Client: Which surface does this minibinder cover? The target is a DUF2188 domain-containing protein from Methylobacterium.

Target sequence: MAASPPPAPYRLQCVVHRESASGIIIHDEQILAPSENAAVADAKARFAQLLAGRSGSAALRDRAGRVVWSRRQNTPSGSATPEPEG

Starting binder: SEESFEEITEEDFEAMKRDFESYVSNVAEEYGVDAEELMALAYELASKDDKEEYIEAAEELADAKGLSEDFYDDAILLYLQALQIRYYEKQLQ

The two are predicted to dock like this:
Amino acid sequence: MAASPPPAPYRLQCVVHRESASGIIIHDEQILAPSENAAVADAKARFAQLLAGRSGSAALRDRAGRVVWSRRQNTPSGSATPEPEG
Amino acid sequence: SEESFEEITEEDFEAMKRDFESYVSNVAEEYGVDAEELMALAYELASKDDKEEYIEAAEELADAKGLSEDFYDDAILLYLQALQIRYYEKQLQ
Repeated sequence: MAASPPPAPYRLQCVVHRESASGIIIHDEQILAPSENAAVADAKARFAQLLAGRSGSAALRDRAGRVVWSRRQNTPSGSATPEPEG
Repeated sequence: SEESFEEITEEDFEAMKRDFESYVSNVAEEYGVDAEELMALAYELASKDDKEEYIEAAEELADAKGLSEDFYDDAILLYLQALQIRYYEKQLQ
């Protein structure tokens, strides 16, 4: 009978750009998940959270270090804010 | 607390290296950068275990080549992958 598999460690590595473009934030954290699909779902949510509307990139690695998911998020650098003609 | 990677087999490690090399080639082709130089840079900086030096080197490379923020991100991620490869290389000796 199948029991829930124990969670396995994955590593989420992210680069997040500061708005002023003078630096980056590097995150390298562990995600415990019962499957690769679950780890990917958690990584997507966590990456969006870390981005907080900024640009960045991420790679998720399994316990063997293989990249099982990656993403590049380019933020439109100035949301189109229409300015009235003056 | 110490971050550690799980143990891997020699076969898995070789697959990881092939995946890294393929990714380096793709990035190099996309941005018109020499693949061997990019790979050597990532490995050299990973051997120092000093991410601030790598960040500066990646910035200098991107600026010198007139390359975009996307390239800069890929260079950082390549560095992180090279760190992992160096870690396992040491473990398997």

Consultant: It covers a face of β-strands and adjoining loops. The target's Val15, Ile24 and Ile26 form a hydrophobic patch, bordered by His17, Ser57 and several arginines, and the binder lays its fourth helix across it. All structures and binding outcomes here come from computation, not measurement.

Client: What does the binder mutation E6Y do?

Consultant: Predicted affinity increases greatly, making this variant the parent. Like the glutamate, the loop tyrosine rests against the target's Pro9 and Arg63, but it adds hydrogen bonds to the backbone of Asp62 and Arg63, which may anchor the loop.

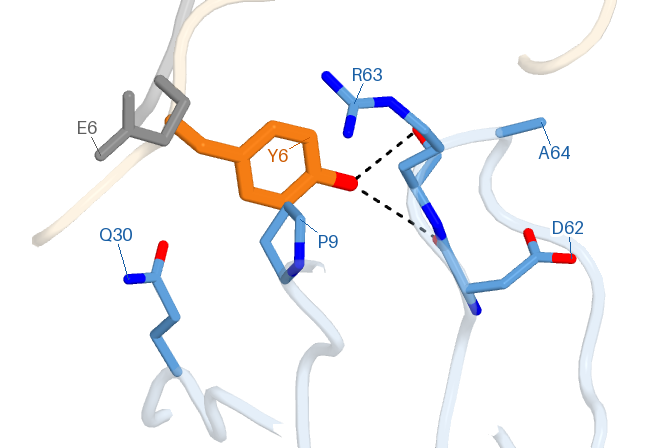
E6Y near target Pro9, Asp62 and Arg63, with the old binder overlaid on the new pose, the old side chain gray, the new one orange and target residues blue. Dashes in these pictures mark polar contacts in a single prediction; the description keeps to bonds found in a majority of the models.

Client: And S4N, in the same loop?

Consultant: Predicted affinity is essentially unchanged, so the parent stays. Serine only grazes the target's Arg11 and Gln30, and asparagine grazes Gln30 alone.

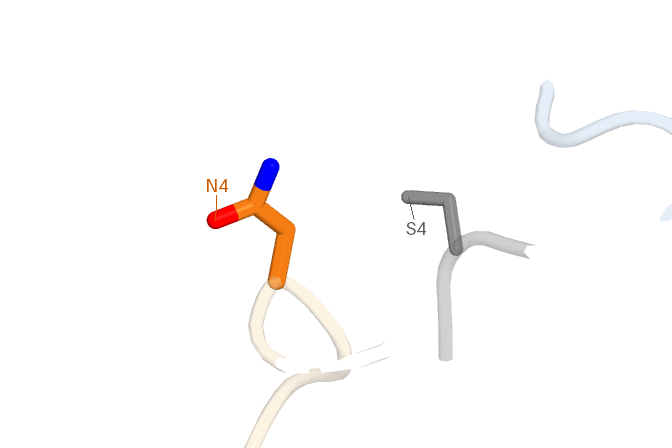
S4N with the old binder overlaid on the new pose and no target residue close enough to draw.

Client: What about Y23F, in the first helix?

Consultant: It is expected to reduce affinity sharply. Either ring lies against the target's Arg61, but the binder's Met16 loses target Gly65, and its Asp19 loses a salt bridge to Arg61. The hydroxyl may help organize this region, though no contact of its own shows how.

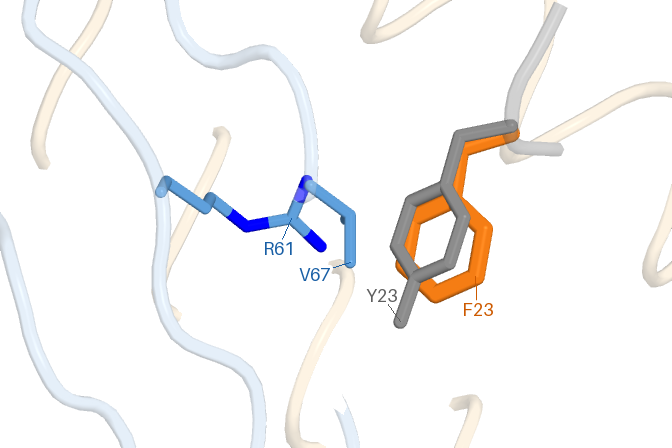
Y23F beside target Arg61 and Val67.

Client: How does A15V+Y31F fare?

Consultant: Predicted affinity holds level, and neither mutation is kept. Valine reaches the target's Ala64 and Arg66, where alanine barely meets Ala64, while phenylalanine gives up tyrosine's faint contact with Arg72.

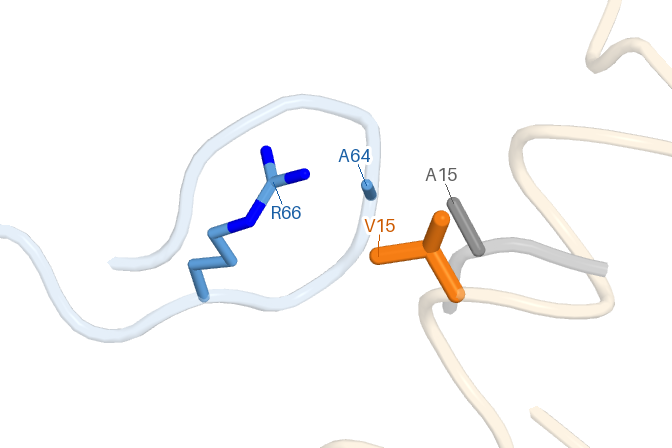
A15V beside target Ala64 and Arg66.

Client: What happens with Y54M, in the third helix?

Consultant: It is expected to enhance affinity, and joins the parent. Neither residue touches the target steadily, and binder Asp19 loses its salt bridge to target Arg61, so the contacts do not explain the gain. Packing within the binder might.

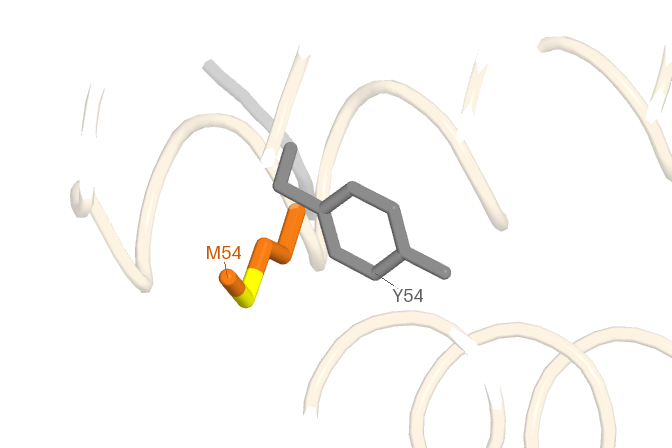
Y54M, with no target residue close enough to draw.

Client: And L77H, in the fourth helix?

Consultant: Predicted affinity decreases steeply. Leucine sits on the target's Gln13 and Val15. Histidine keeps Val15 but trades Gln13 for Ala58 and Ser57, hydrogen-bonding to the serine. The binder's Tyr23 and Lys51 also lose contacts. A polar ring probably fits this spot poorly, despite the new bond.

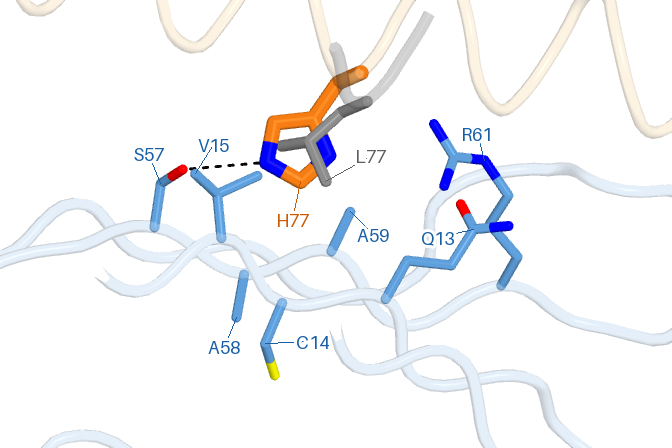
L77H among target Gln13, Val15, Ser57 and Ala58.

Client: What of its neighbor, I76M?

Consultant: That is expected to reduce affinity. Isoleucine spans the target's Val15, Ile24 and Ile26, whereas methionine holds only Ile26. The branched shape seems to fill the patch better than a flexible chain.

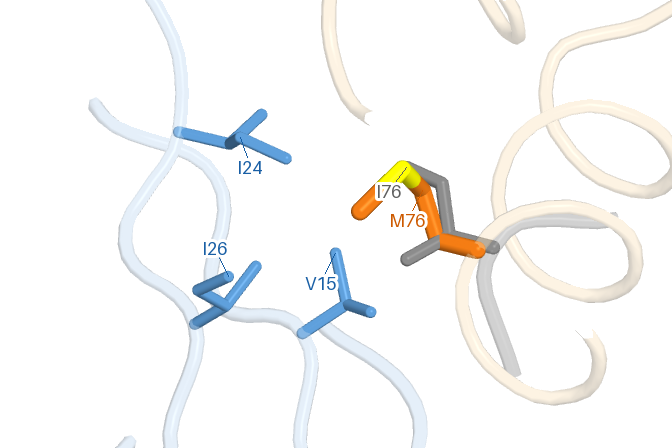
I76M at target Val15, Ile24 and Ile26.

Client: What does D12E+Y72L give?

Consultant: An increase in predicted affinity, and both mutations pass into the parent. In the first helix, aspartate hardly reaches the target's Arg63, while the longer glutamate forms a salt bridge with it. In the fourth, leucine settles onto target Ile24, which tyrosine only skims. Either mutation, or both, could be responsible.

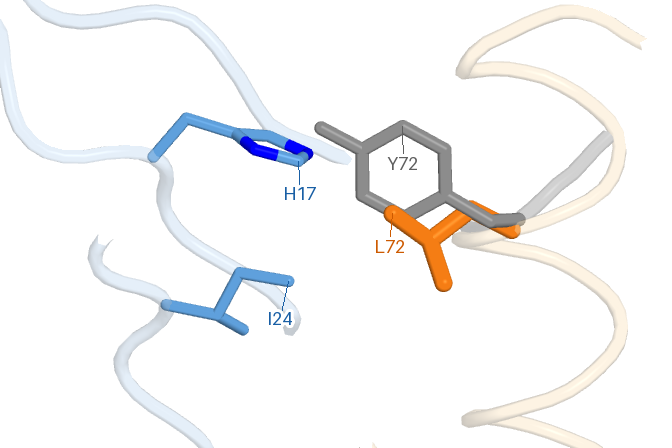
Y72L beside target His17 and Ile24.

Client: And D19L+Q84P?

Consultant: No real change in affinity is predicted, so the parent stands. Leucine leans on the target's Arg66 as aspartate does, and proline drops a marginal contact with Arg11. Binder Tyr23 shifts from target Arg61 to Val67, with no apparent net benefit.

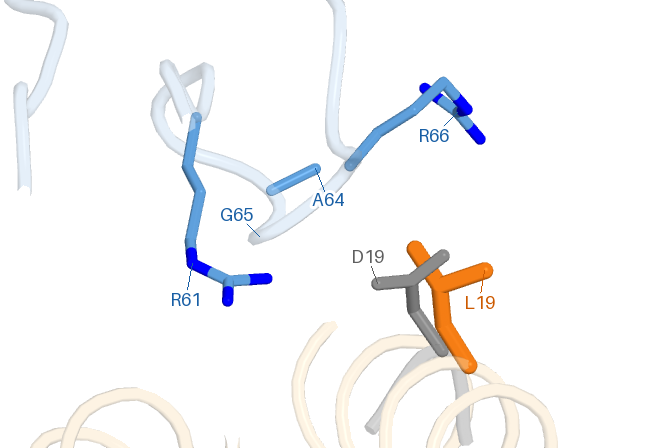
D19L near target Arg61, Ala64, Gly65 and Arg66.

Client: How about K51R+L77A?

Consultant: A large decrease in affinity is predicted, and the binder cannot be placed reliably. In the parent, Lys51 just brushes the target's Ile26, while Leu77 covers Gln13 and Val15. Alanine could leave a hollow there, but the arginine may contribute too.

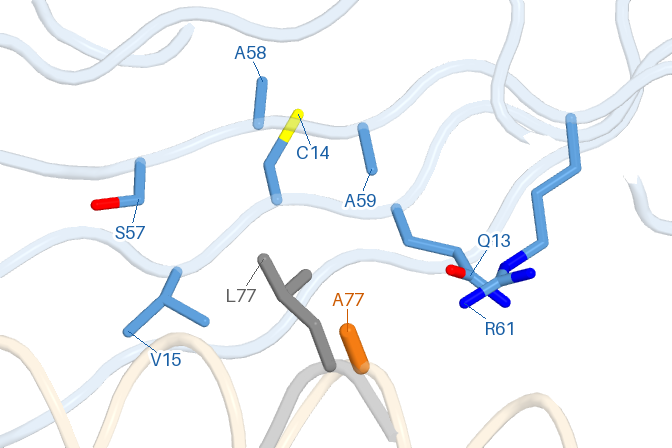
L77A overlaid on the parent's pose, near target Gln13, Val15 and Ala59.

Client: What is the outlook for D73G+L80I?

Consultant: This pair is expected to reduce affinity greatly, with no dependable binding arrangement. The parent's Asp73 hydrogen-bonds to the target's His17 and Ser57, and its Leu80 lies on Gln13 and Ile26. Glycine removes the bonding side chain and tends to loosen helices, while isoleucine moves the branch point. Their effects cannot be separated.

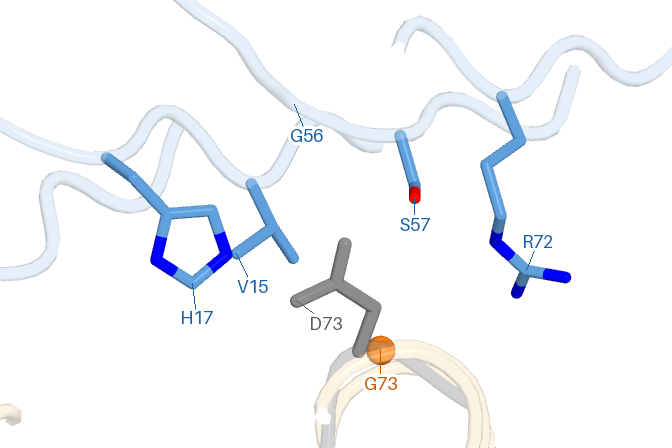
D73G overlaid on the parent's pose, near target Val15, His17 and Ser57.

Client: And D70Q+D73I?

Consultant: Predicted affinity decreases markedly. Isoleucine still touches the target's Val15 and Ser57, but leaves His17 and cannot make the aspartate's hydrogen bonds. Gln70 bonds to Ser57 instead, abandoning Asp70's salt bridge and backbone bond to target Arg72. Binder Glu30 picks up that arginine, but the rearranged network apparently substitutes poorly.

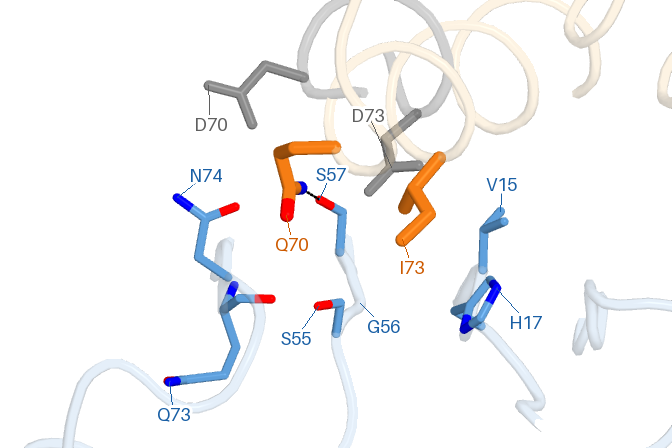
D70Q+D73I near target Val15, His17, Ser57 and Asn74.

Client: What does E12M do?

Consultant: It is expected to reduce affinity. Methionine still contacts the target's Arg63 but cannot form glutamate's salt bridge, suggesting that the charge matters.

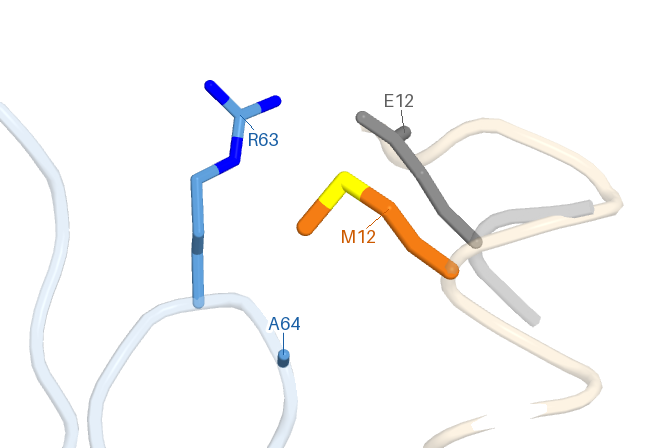
E12M beside target Arg63 and Ala64.

Client: And D70N alone?

Consultant: Predicted affinity stays about the same, and the parent keeps aspartate. Asparagine remains against the target's Arg72 without the salt bridge or backbone bond, so those seem dispensable. That casts suspicion on D73I in the earlier pair, although glutamine may behave differently from asparagine.

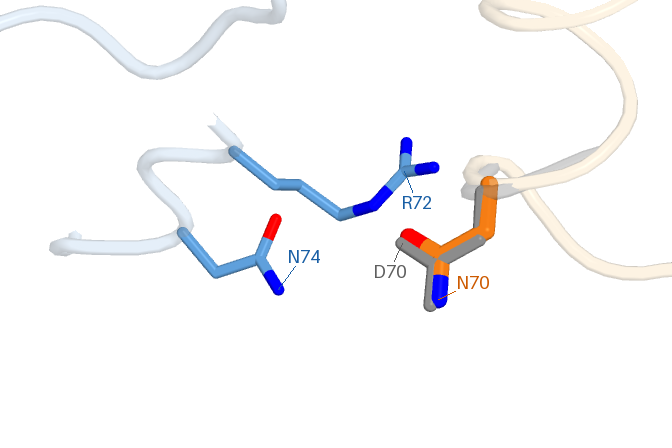
D70N beside target Arg72 and Asn74.

Client: What about E12R?

Consultant: Predicted affinity decreases by a wide margin. The salt bridge to target Arg63 disappears and the new arginine finds no steady partner. The binder's Glu7 and Asp70 also lose backbone hydrogen bonds. Repulsion between like charges would explain why this costs more than methionine.

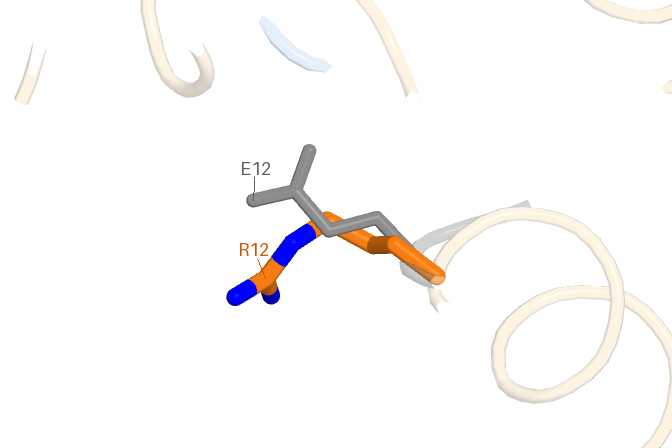
E12R with the old binder overlaid on the new pose and no target residue close enough to draw.

Client: How does Q81E turn out?

Consultant: It is expected to reduce affinity substantially, even though glutamine's hydrogen bond to target Arg61 becomes a salt bridge. Binder Tyr23 loses its contact with that arginine, and Asp70 its backbone bond to target Arg72. The charge may be costly to bury, or may disturb Arg61.

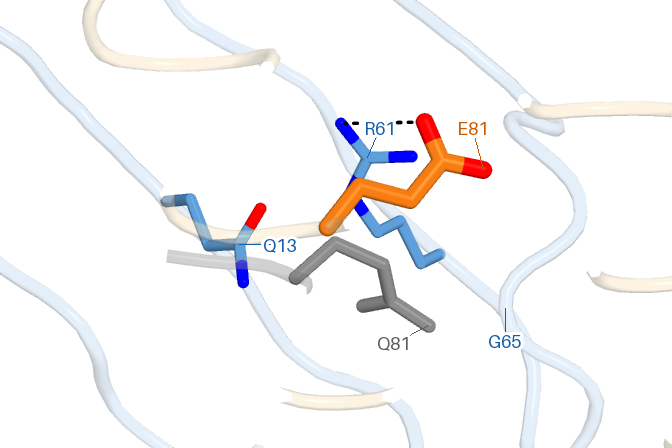
Q81E among target Gln13, Arg61 and Gly65.

Client: And D73E+L77V?

Consultant: Predicted affinity decreases heavily, and the binder's placement becomes uncertain. Glutamate may overshoot the target's His17 and Ser57, while valine may fall short of leucine's contacts with Gln13 and Val15. Neither can be blamed individually.

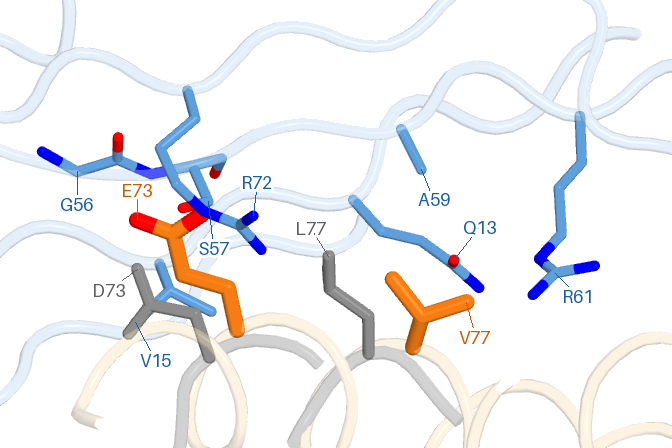
D73E+L77V overlaid on the parent's pose, near target Gln13, Val15 and Ser57.

Client: Which design comes out best overall?

Consultant: The one carrying E6Y+D12E+Y54M+Y72L, with a confidently modelled interface and much higher predicted affinity than the start.

Its sequence: SEESFYEITEEEFEAMKRDFESYVSNVAEEYGVDAEELMALAYELASKDDKEEMIEAAEELADAKGLSEDFLDDAILLYLQALQIRYYEKQLQ

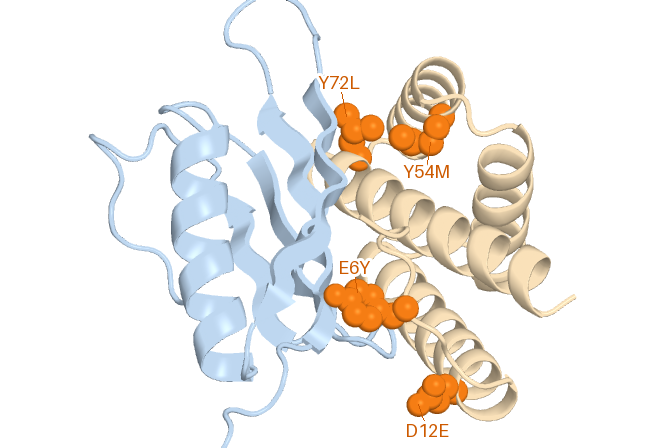
The final complex, with the target pale blue, the binder pale orange and side chains that differ from the start as orange spheres.

Client: So what does this target want from a binder?

Consultant: The predictions favor branched hydrophobic side chains over the target's Val15, Ile24 and Ile26, supplied by the binder's Ile55, Leu72, Ile76, Leu77 and Leu80. Beside these, they favor a short hydrogen-bond acceptor, binder Asp73, facing target His17 and Ser57. Every variant altering binder position 73 or 77 loses much predicted affinity, though most also carry another mutation.

Around the edge, the target's arginines have different preferences. Arg63 and its loop suit the binder's Tyr6 and negatively charged Glu12. Arg61 suits neutral Gln81 and Tyr23 with its hydroxyl intact. Arg72 pairs with binder Asp70 and Asp74, although the former's charge appears optional. Away from the interface, methionine is favored over tyrosine at binder position 54.

The predictions argue against a polar ring at binder position 77, methionine at 76, a positive charge at 12 and a negative one at 81. An added hydrogen bond or salt bridge is no guarantee of higher predicted affinity when the surrounding packing suffers.